# Reshaping a minibinder against ferrous iron transport protein A

Our target is ferrous iron transport protein A from Bacillota.

Target sequence: MQDAVKPLSDLTPGQSGRVVAVGGSTGLRQRLIAMGVTPGAWLIVRKYAQFGDPMEINIRNYALSIRRKDARDIQVDTRQEQQS

Starting binder: QSDLLWLLRYVAENNGKARLPPEQAKAIMRHKFEVAKESLGDPEQRRFVRGFREIDRVDPERIAAFAKEHGLSDQEKENLTRQVEAMKAVLAEQ

The two are predicted to dock like this:
């Protein structure tokens, strides 16, 4: 259980999971929530930009660019629930 | 012109599949613009910024022509319109 929960910044293109927690400063959390980055959301990592930052994800059926430094404050459960 | 058309295609394909409340669409576009401006070493991020700065050139008639040319459904056209309005609102904040 705990081993499957990791920061979004640790996911690579093609990996997916469900947001379980959004941390960071109050300002960062408010911006993430306003964009729909909230517990329960499914996401998939699409790509990194040329130098590894930002990363682009699909979340709730739309694309979002996110800085790697901000992604480390987003905890993602990477277990595939349909398979277990 | 080509950056603006690229941007319309990008948005239609990646952000035009979901109907979002106007405030959420604006928050997403503000964030994408800010992140892109910090990452101009990446060619795609440069294209995004250049196209974004020209978004005021996109009026309803251009959206309609784009939607017709690219076969967008009525819902996809409405979603694209909302994303364009979000981008215009963000640019007005600059």
């Amino acid at each position: 259980m705990q081993d499957a929960v990791k920061p979004l910044s640790d996911l690579t293109p093609g990996q997916s999971g469900r947001v379980v927690a959004v941390g960071g400063s109050t300002g960062l959390r408010q911006r993430l929530i306003a964009m729909g980055v909230t517990p329960g959301a499914w996401l998939i990592v699409r790509k990194y930009a040329q130098f590894g930052d930002p990363m682009e994800i699909n979340i709730r059926n739309y694309a979002l660019s996110i800085r790697r430094k901000d992604a480390r404050d987003i905890q993602v459960d990477t277990r595939q629930e349909q398979q277990s | 012109q080509s950056d603006l058309l690229w941007l319309l295609r990008y948005v239609a394909e990646n952000n035009g599949k979901a109907r979002l409340p106007p405030e959420q669409a604006k928050a997403i576009m503000r964030h994408k613009f800010e992140v892109a401006k910090e990452s101009l070493g990446d060619p795609e991020q440069r294209r995004f910024v250049r196209g974004f700065r020209e978004i005021d050139r996109v009026d309803p008639e251009r959206i309609a022509a784009f939607a017709k040319e690219h076969g967008l459904s009525d819902q996809e056209k409405e979603n694209l319109t909302r994303q364009v309005e979000a981008m215009k609102a963000v640019l007005a904040e600059q």

Every structure and binding effect here is a computational judgment, drawn from a structure prediction model's assessment of the interface rather than from measurement.

## Round 1: Q24N and E44N

We begin with Q24N in the binder's second helix and E44N in its third, and get a large predicted loss. Gln24 hydrogen-bonds to target Tyr62 and the Met35 backbone; the shorter asparagine finds the target's Ala34 backbone instead. Neutralizing Glu44 removes its salt bridge to target Lys47. Either replacement could be responsible, and we keep neither.

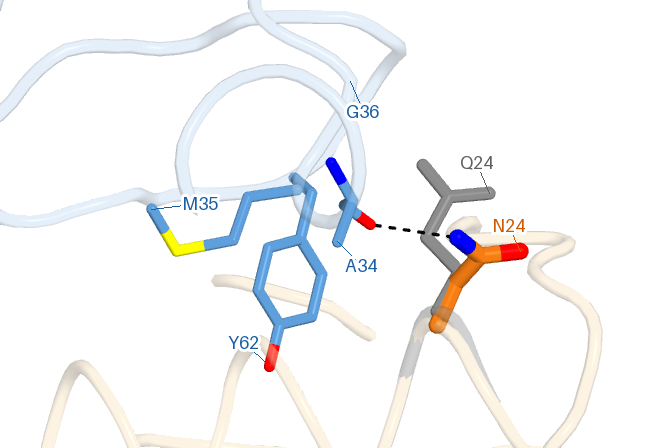
Q24N, with the old side chain gray, the new one orange, and target Ala34, Met35, Gly36 and Tyr62 blue. The close-ups each come from a single predicted structure, whose polar contacts are dashed; the discussion ignores those that don't recur across predictions.

## Round 2: K32Y

K32Y, in the second helix, ranks lower than the starting design. Lys32 only grazes target Ala63, Leu64 and Ser65, whereas tyrosine lies against that strand and hydrogen-bonds to its backbone. The added contacts don't explain the result. Lysine stays.

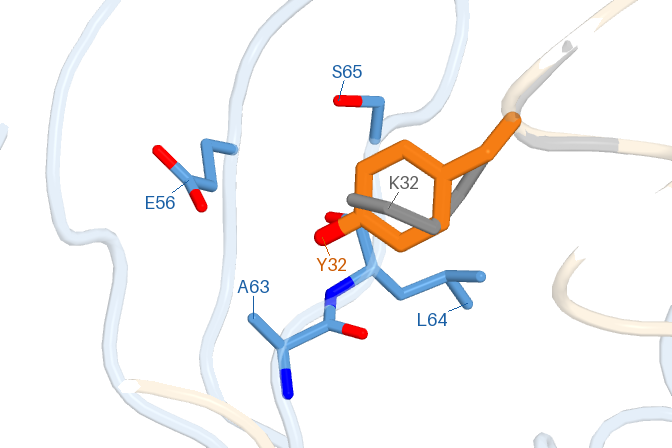
K32Y beside target Glu56, Ala63, Leu64 and Ser65.

## Round 3: I28V

In the same helix, I28V is predicted to be harmless. Ile28 nestles against target Met35, Tyr62 and Leu64. Valine, a carbon smaller, lets go of Tyr62 but holds the others, apparently preserving enough hydrophobic contact. With nothing gained, isoleucine remains.

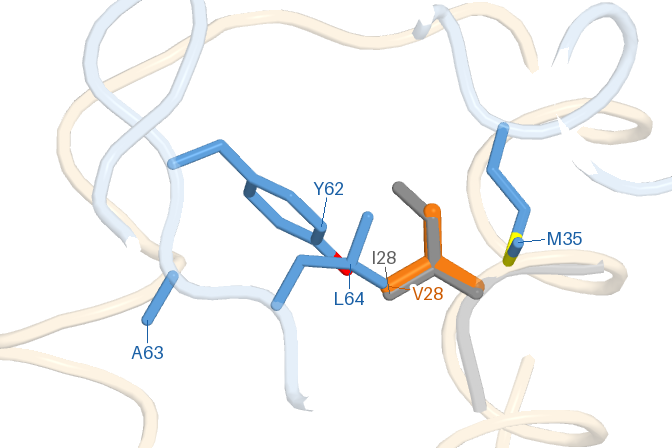
I28V among target Met35, Tyr62, Ala63 and Leu64.

## Round 4: Y10F and A18L

Now take Y10F in the first helix with A18L in the following loop. The predicted effect is negative. Phenylalanine lacks the hydroxyl that links Tyr10 to target Glu56, while leucine rests on target Asn61 as alanine did. Binder Gln45 picks up a hydrogen bond to Glu56, but the missing hydroxyl remains a plausible cause, though not an isolated one. The pair is dropped.

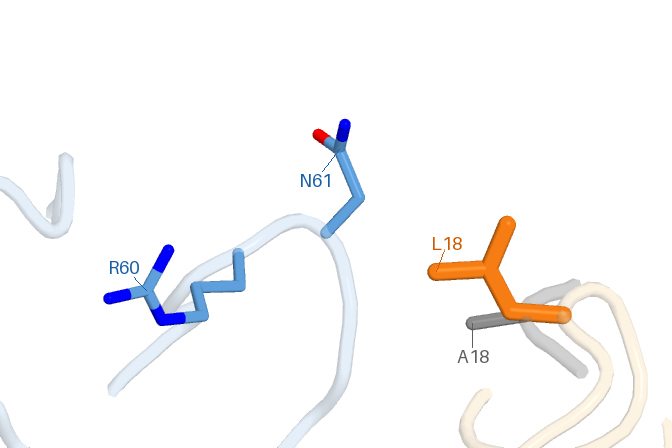
A18L next to target Arg60 and Asn61.

## Round 5: I28E and E38N

With I28E and E38N, both in the second helix, the design is far less likely to bind, by the model. It cannot be placed reliably, so we reason from the old contacts. Glutamate would bring charge into the target's hydrophobic patch, and asparagine cannot reproduce Glu38's salt bridge to target Arg67. Neither goes forward.

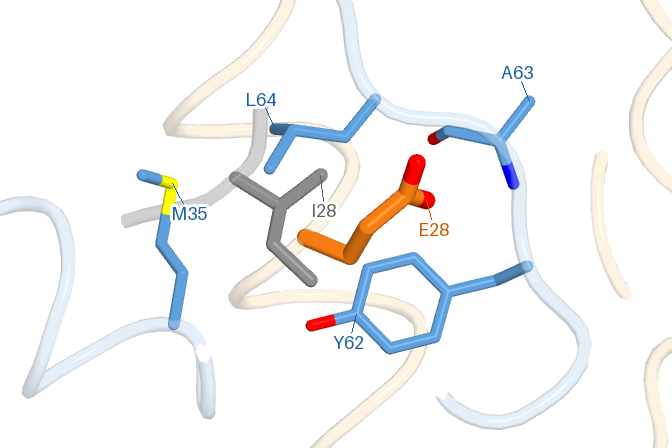
I28E with target Met35, Tyr62, Ala63 and Leu64.

## Round 6: Y10R and A18D

Y10R and A18D, in the first helix and its adjoining loop, give a large predicted loss. Arg10 forms a salt bridge with target Glu56 but also approaches the positive target Lys47. Asp18 hydrogen-bonds to target Asn61, while binder Asn15 loses its bond to the target's Ala63 backbone. Repulsion may contribute, though we cannot separate the replacements. Both are discarded.

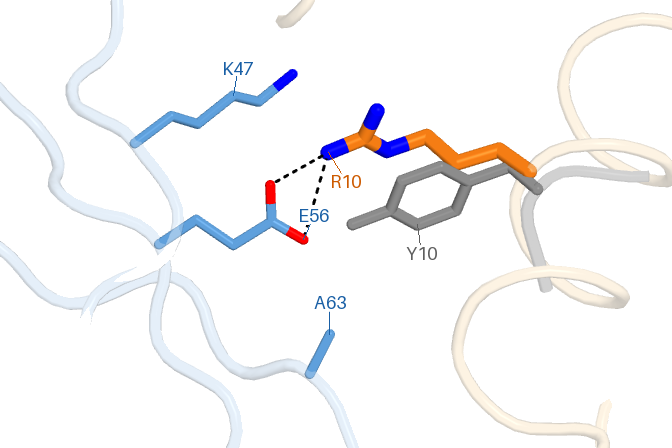
Y10R near target Lys47, Glu56 and Ala63.

## Round 7: L20V and Q24D

Pair L20V, in that loop, with Q24D, in the second helix, and the design ranks far lower. No dependable binding arrangement emerges. Leu20 and Gln24 both contact target Tyr62, so shortening them while adding a charge may undermine that corner of the interface. We stay with the starting design.

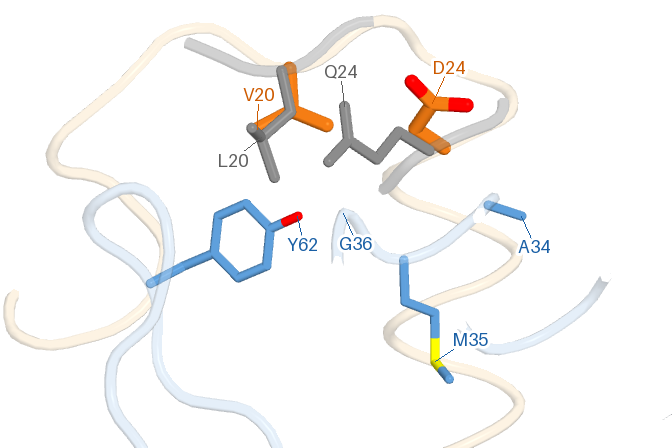
Q24D and L20V around target Ala34, Met35, Gly36 and Tyr62.

## Round 8: L20D

What about L20D alone? It is predicted to be very harmful. Leucine leans on the ring of target Tyr62, which aspartate scarcely reaches, and binder Gln24 loses its hydrogen bonds to target Met35 and Tyr62. A hydrophobic side chain here probably covers the ring and steadies its surroundings. Leucine is retained.

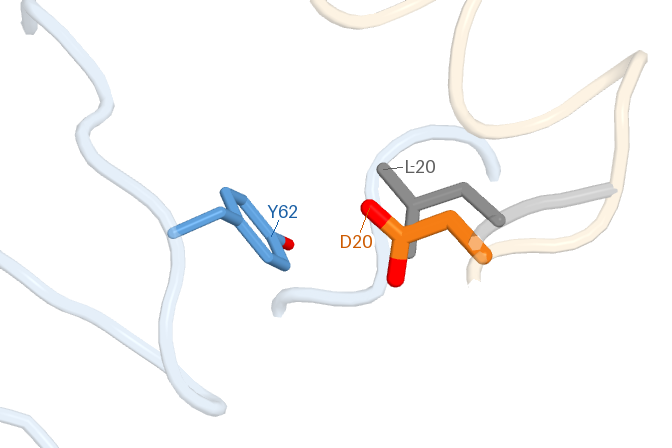
L20D beside target Tyr62.

## Round 9: A27V and S39N

A27V in the second helix and S39N in the loop after it bring a predicted gain. Valine keeps alanine's contact with target Ala34 while offering more hydrophobic surface. Ser39 merely brushes target Pro54; asparagine settles against it, as does binder Gln45. Meanwhile, binder Gln24 trades its earlier contacts for a hydrogen bond to the Ala34 backbone. A closer fit at either site could be the reason, and both replacements enter the best design so far.

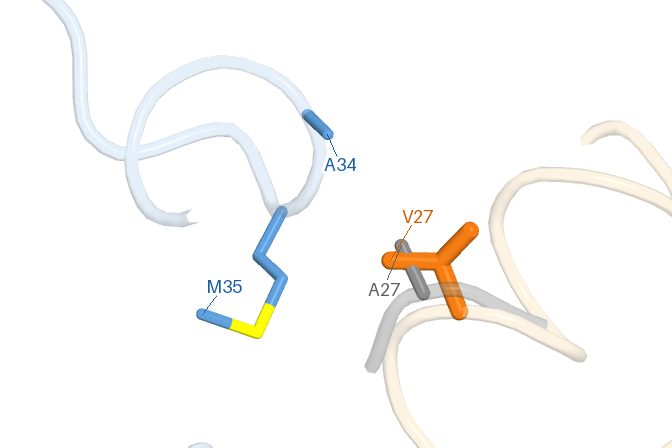
A27V facing target Ala34 and Met35.

## Round 10: H31N

On that background, H31N in the second helix is predicted to be helpful. Like histidine, asparagine touches target Met35 and hydrogen-bonds to the target's Ser65 backbone. The difference appears a turn away, where binder Val27 now reaches Met35 too. Perhaps the smaller side chain lets the helix sit more snugly. We carry it forward.

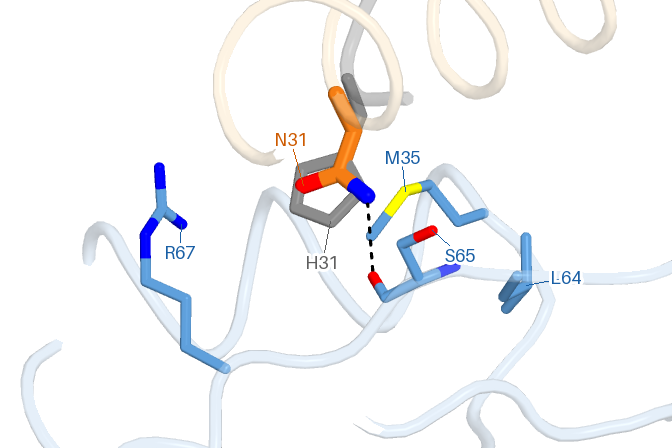
H31N with target Met35, Leu64, Ser65 and Arg67.

## Round 11: I28W

I28W, in the second helix, ranks far below the best design so far. Tryptophan contacts target Tyr62 and Ala63 but gives up Met35 and Leu64, and the backbone hydrogen bond between binder Asn14 and target Ala63 disappears. Since valine is tolerated, the ring is probably too bulky. We keep isoleucine.

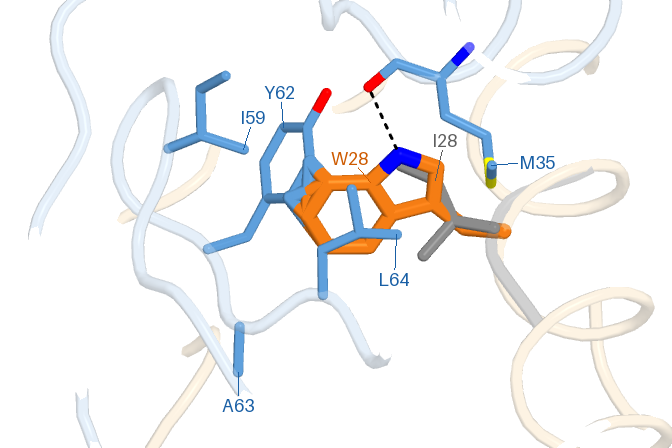
I28W among target Met35, Ile59, Tyr62, Ala63 and Leu64.

## Round 12: Y10F and Q45V

Y10F returns, now with Q45V in the third helix, and the predicted effect is negative. The hydrogen bond to target Glu56 goes again, and valine loses Gln45's contact with target Pro54. The echo of round 4 suggests the tyrosine hydroxyl matters, although neither round tests it alone. Both replacements are set aside.

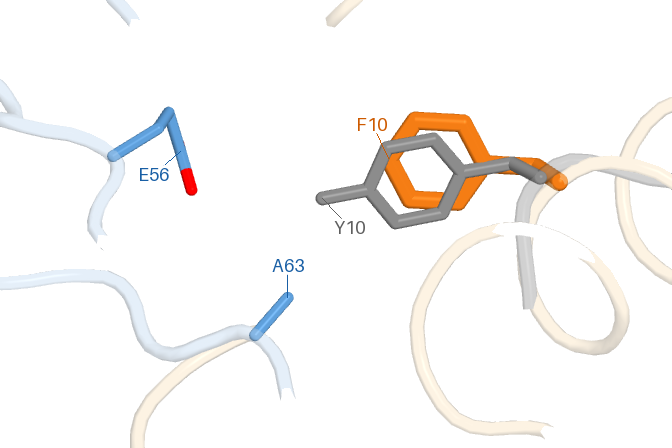
Y10F near target Glu56 and Ala63.

## Round 13: N14L and K32N

N14L in the first helix and K32N in the second leave the prediction essentially unchanged. By now, Lys32 has a salt bridge to target Glu56 and a hydrogen bond to target Ser65; asparagine instead bonds to the target backbone at Ala63 and Ser65. Leu14 exchanges Asn14's backbone bond for contact with target Arg46 and Ala63. These trades may balance out, and neither is adopted.

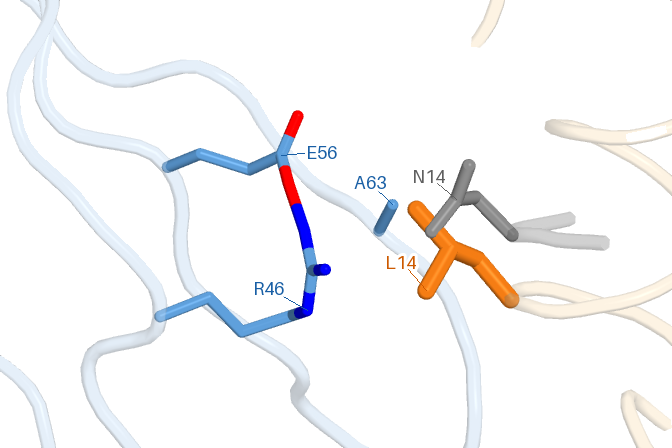
N14L alongside target Arg46, Glu56 and Ala63.

## Round 14: D42Y

For D42Y, in the loop before the third helix, we see a large predicted loss. Asp42 sits against target Ala49 and Gln50 and hydrogen-bonds to the Gln50 backbone. With tyrosine, the binder's placement is uncertain, so we can only infer that a big ring fits poorly where these loops meet. Aspartate stays.

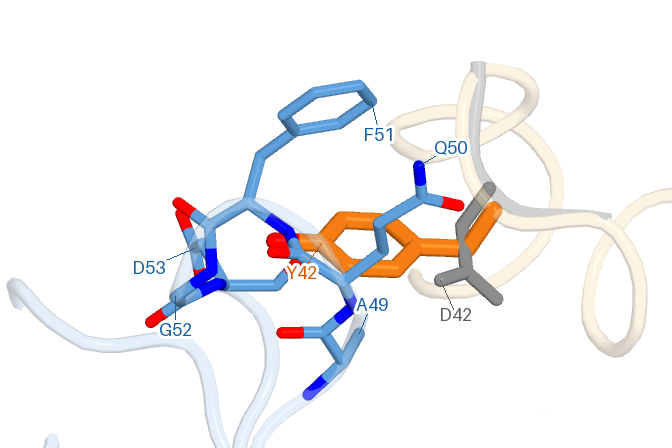
D42Y, laid onto the earlier design's pose, beside target Ala49, Gln50, Phe51, Gly52 and Asp53.

## Round 15: G41D

Next door, G41D is predicted to be neutral. Glycine hardly meets target Gln50 and Phe51, while aspartate rests against Phe51. A charged group probably gains little from that nonpolar ring, and glycine is kept.

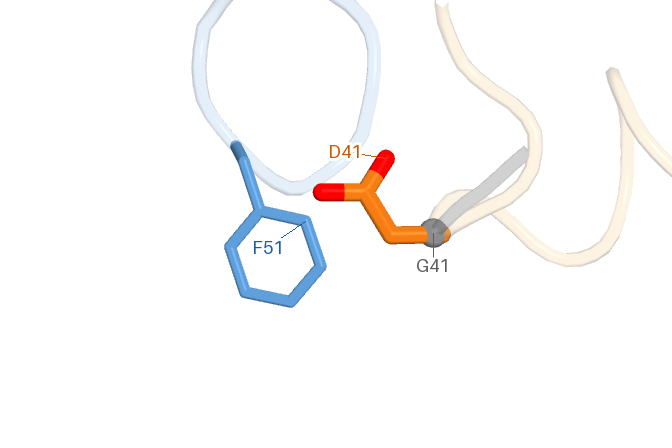
G41D next to target Phe51.

## Round 16: K32S

Back in the second helix, K32S makes the design less likely to bind, by the model. Serine loses lysine's links to target Glu56 and Ser65, and binder Asn14 loses its backbone bond to target Ala63. Serine seems too short to find substitute partners as asparagine does. It is not retained.

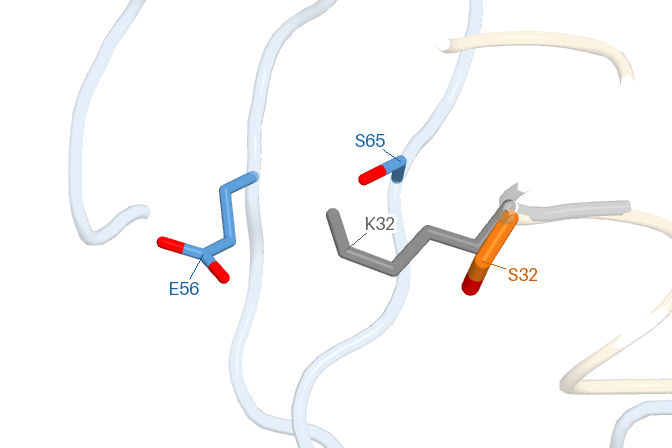
K32S opposite target Glu56 and Ser65.

## Round 17: Q24W

The predicted effect of Q24W, in the same helix, is strongly negative. In the best design so far, Gln24 once again hydrogen-bonds to target Tyr62. Tryptophan yields no trustworthy complex to inspect. Designs with shorter residues here also rank far lower, albeit with other replacements, so glutamine's reach and polar tip may both count. Glutamine stays.

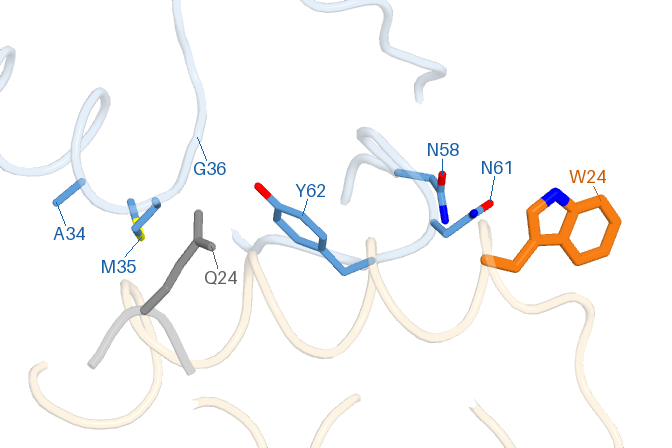
Q24W, laid onto the earlier design's pose, near target Ala34, Met35, Asn61 and Tyr62.

## What the predictions favor

The best design overall comes from round 10. It carries A27V, H31N and S39N, ranks far higher than the start, and has a confidently predicted interface.

Final binder: QSDLLWLLRYVAENNGKARLPPEQAKVIMRNKFEVAKENLGDPEQRRFVRGFREIDRVDPERIAAFAKEHGLSDQEKENLTRQVEAMKAVLAEQ

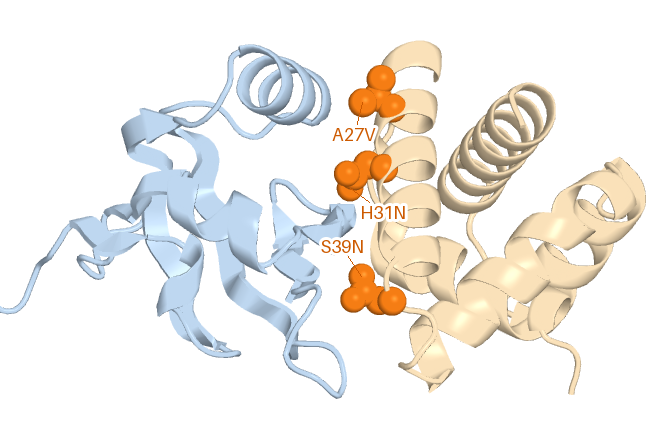
The whole final complex, with the target pale blue, the binder pale orange, and side chains that differ from the start as orange spheres.

So what does this target want? Around its Ala34, Met35, Tyr62 and Leu64, the predictions favor moderately sized hydrophobic binder residues: Leu20, Val27, and isoleucine or valine at 28. Beside them, they favor Gln24 reaching target Tyr62 and a compact Asn31 bonding to the target's Ser65 backbone. Binder Asn14 and Asn15 hold the same strand at Ala63.

Farther along, the model favors matched polar partners: binder Tyr10 and Lys32 for target Glu56, binder Glu38 for target Arg67, and binder Glu44 for target Lys47. Binder Asn39, Asp42 and Gln45 fit the target loop from Ala49 to Pro54. Remember that the evidence for binder positions 10, 27, 38, 39, 44 and 45 comes from paired replacements.

The predictions argue against negative charge at binder position 20 and probably 28, large aromatic rings at 24, 28, 32 or 42, and a side chain at 32 too short to reach the target.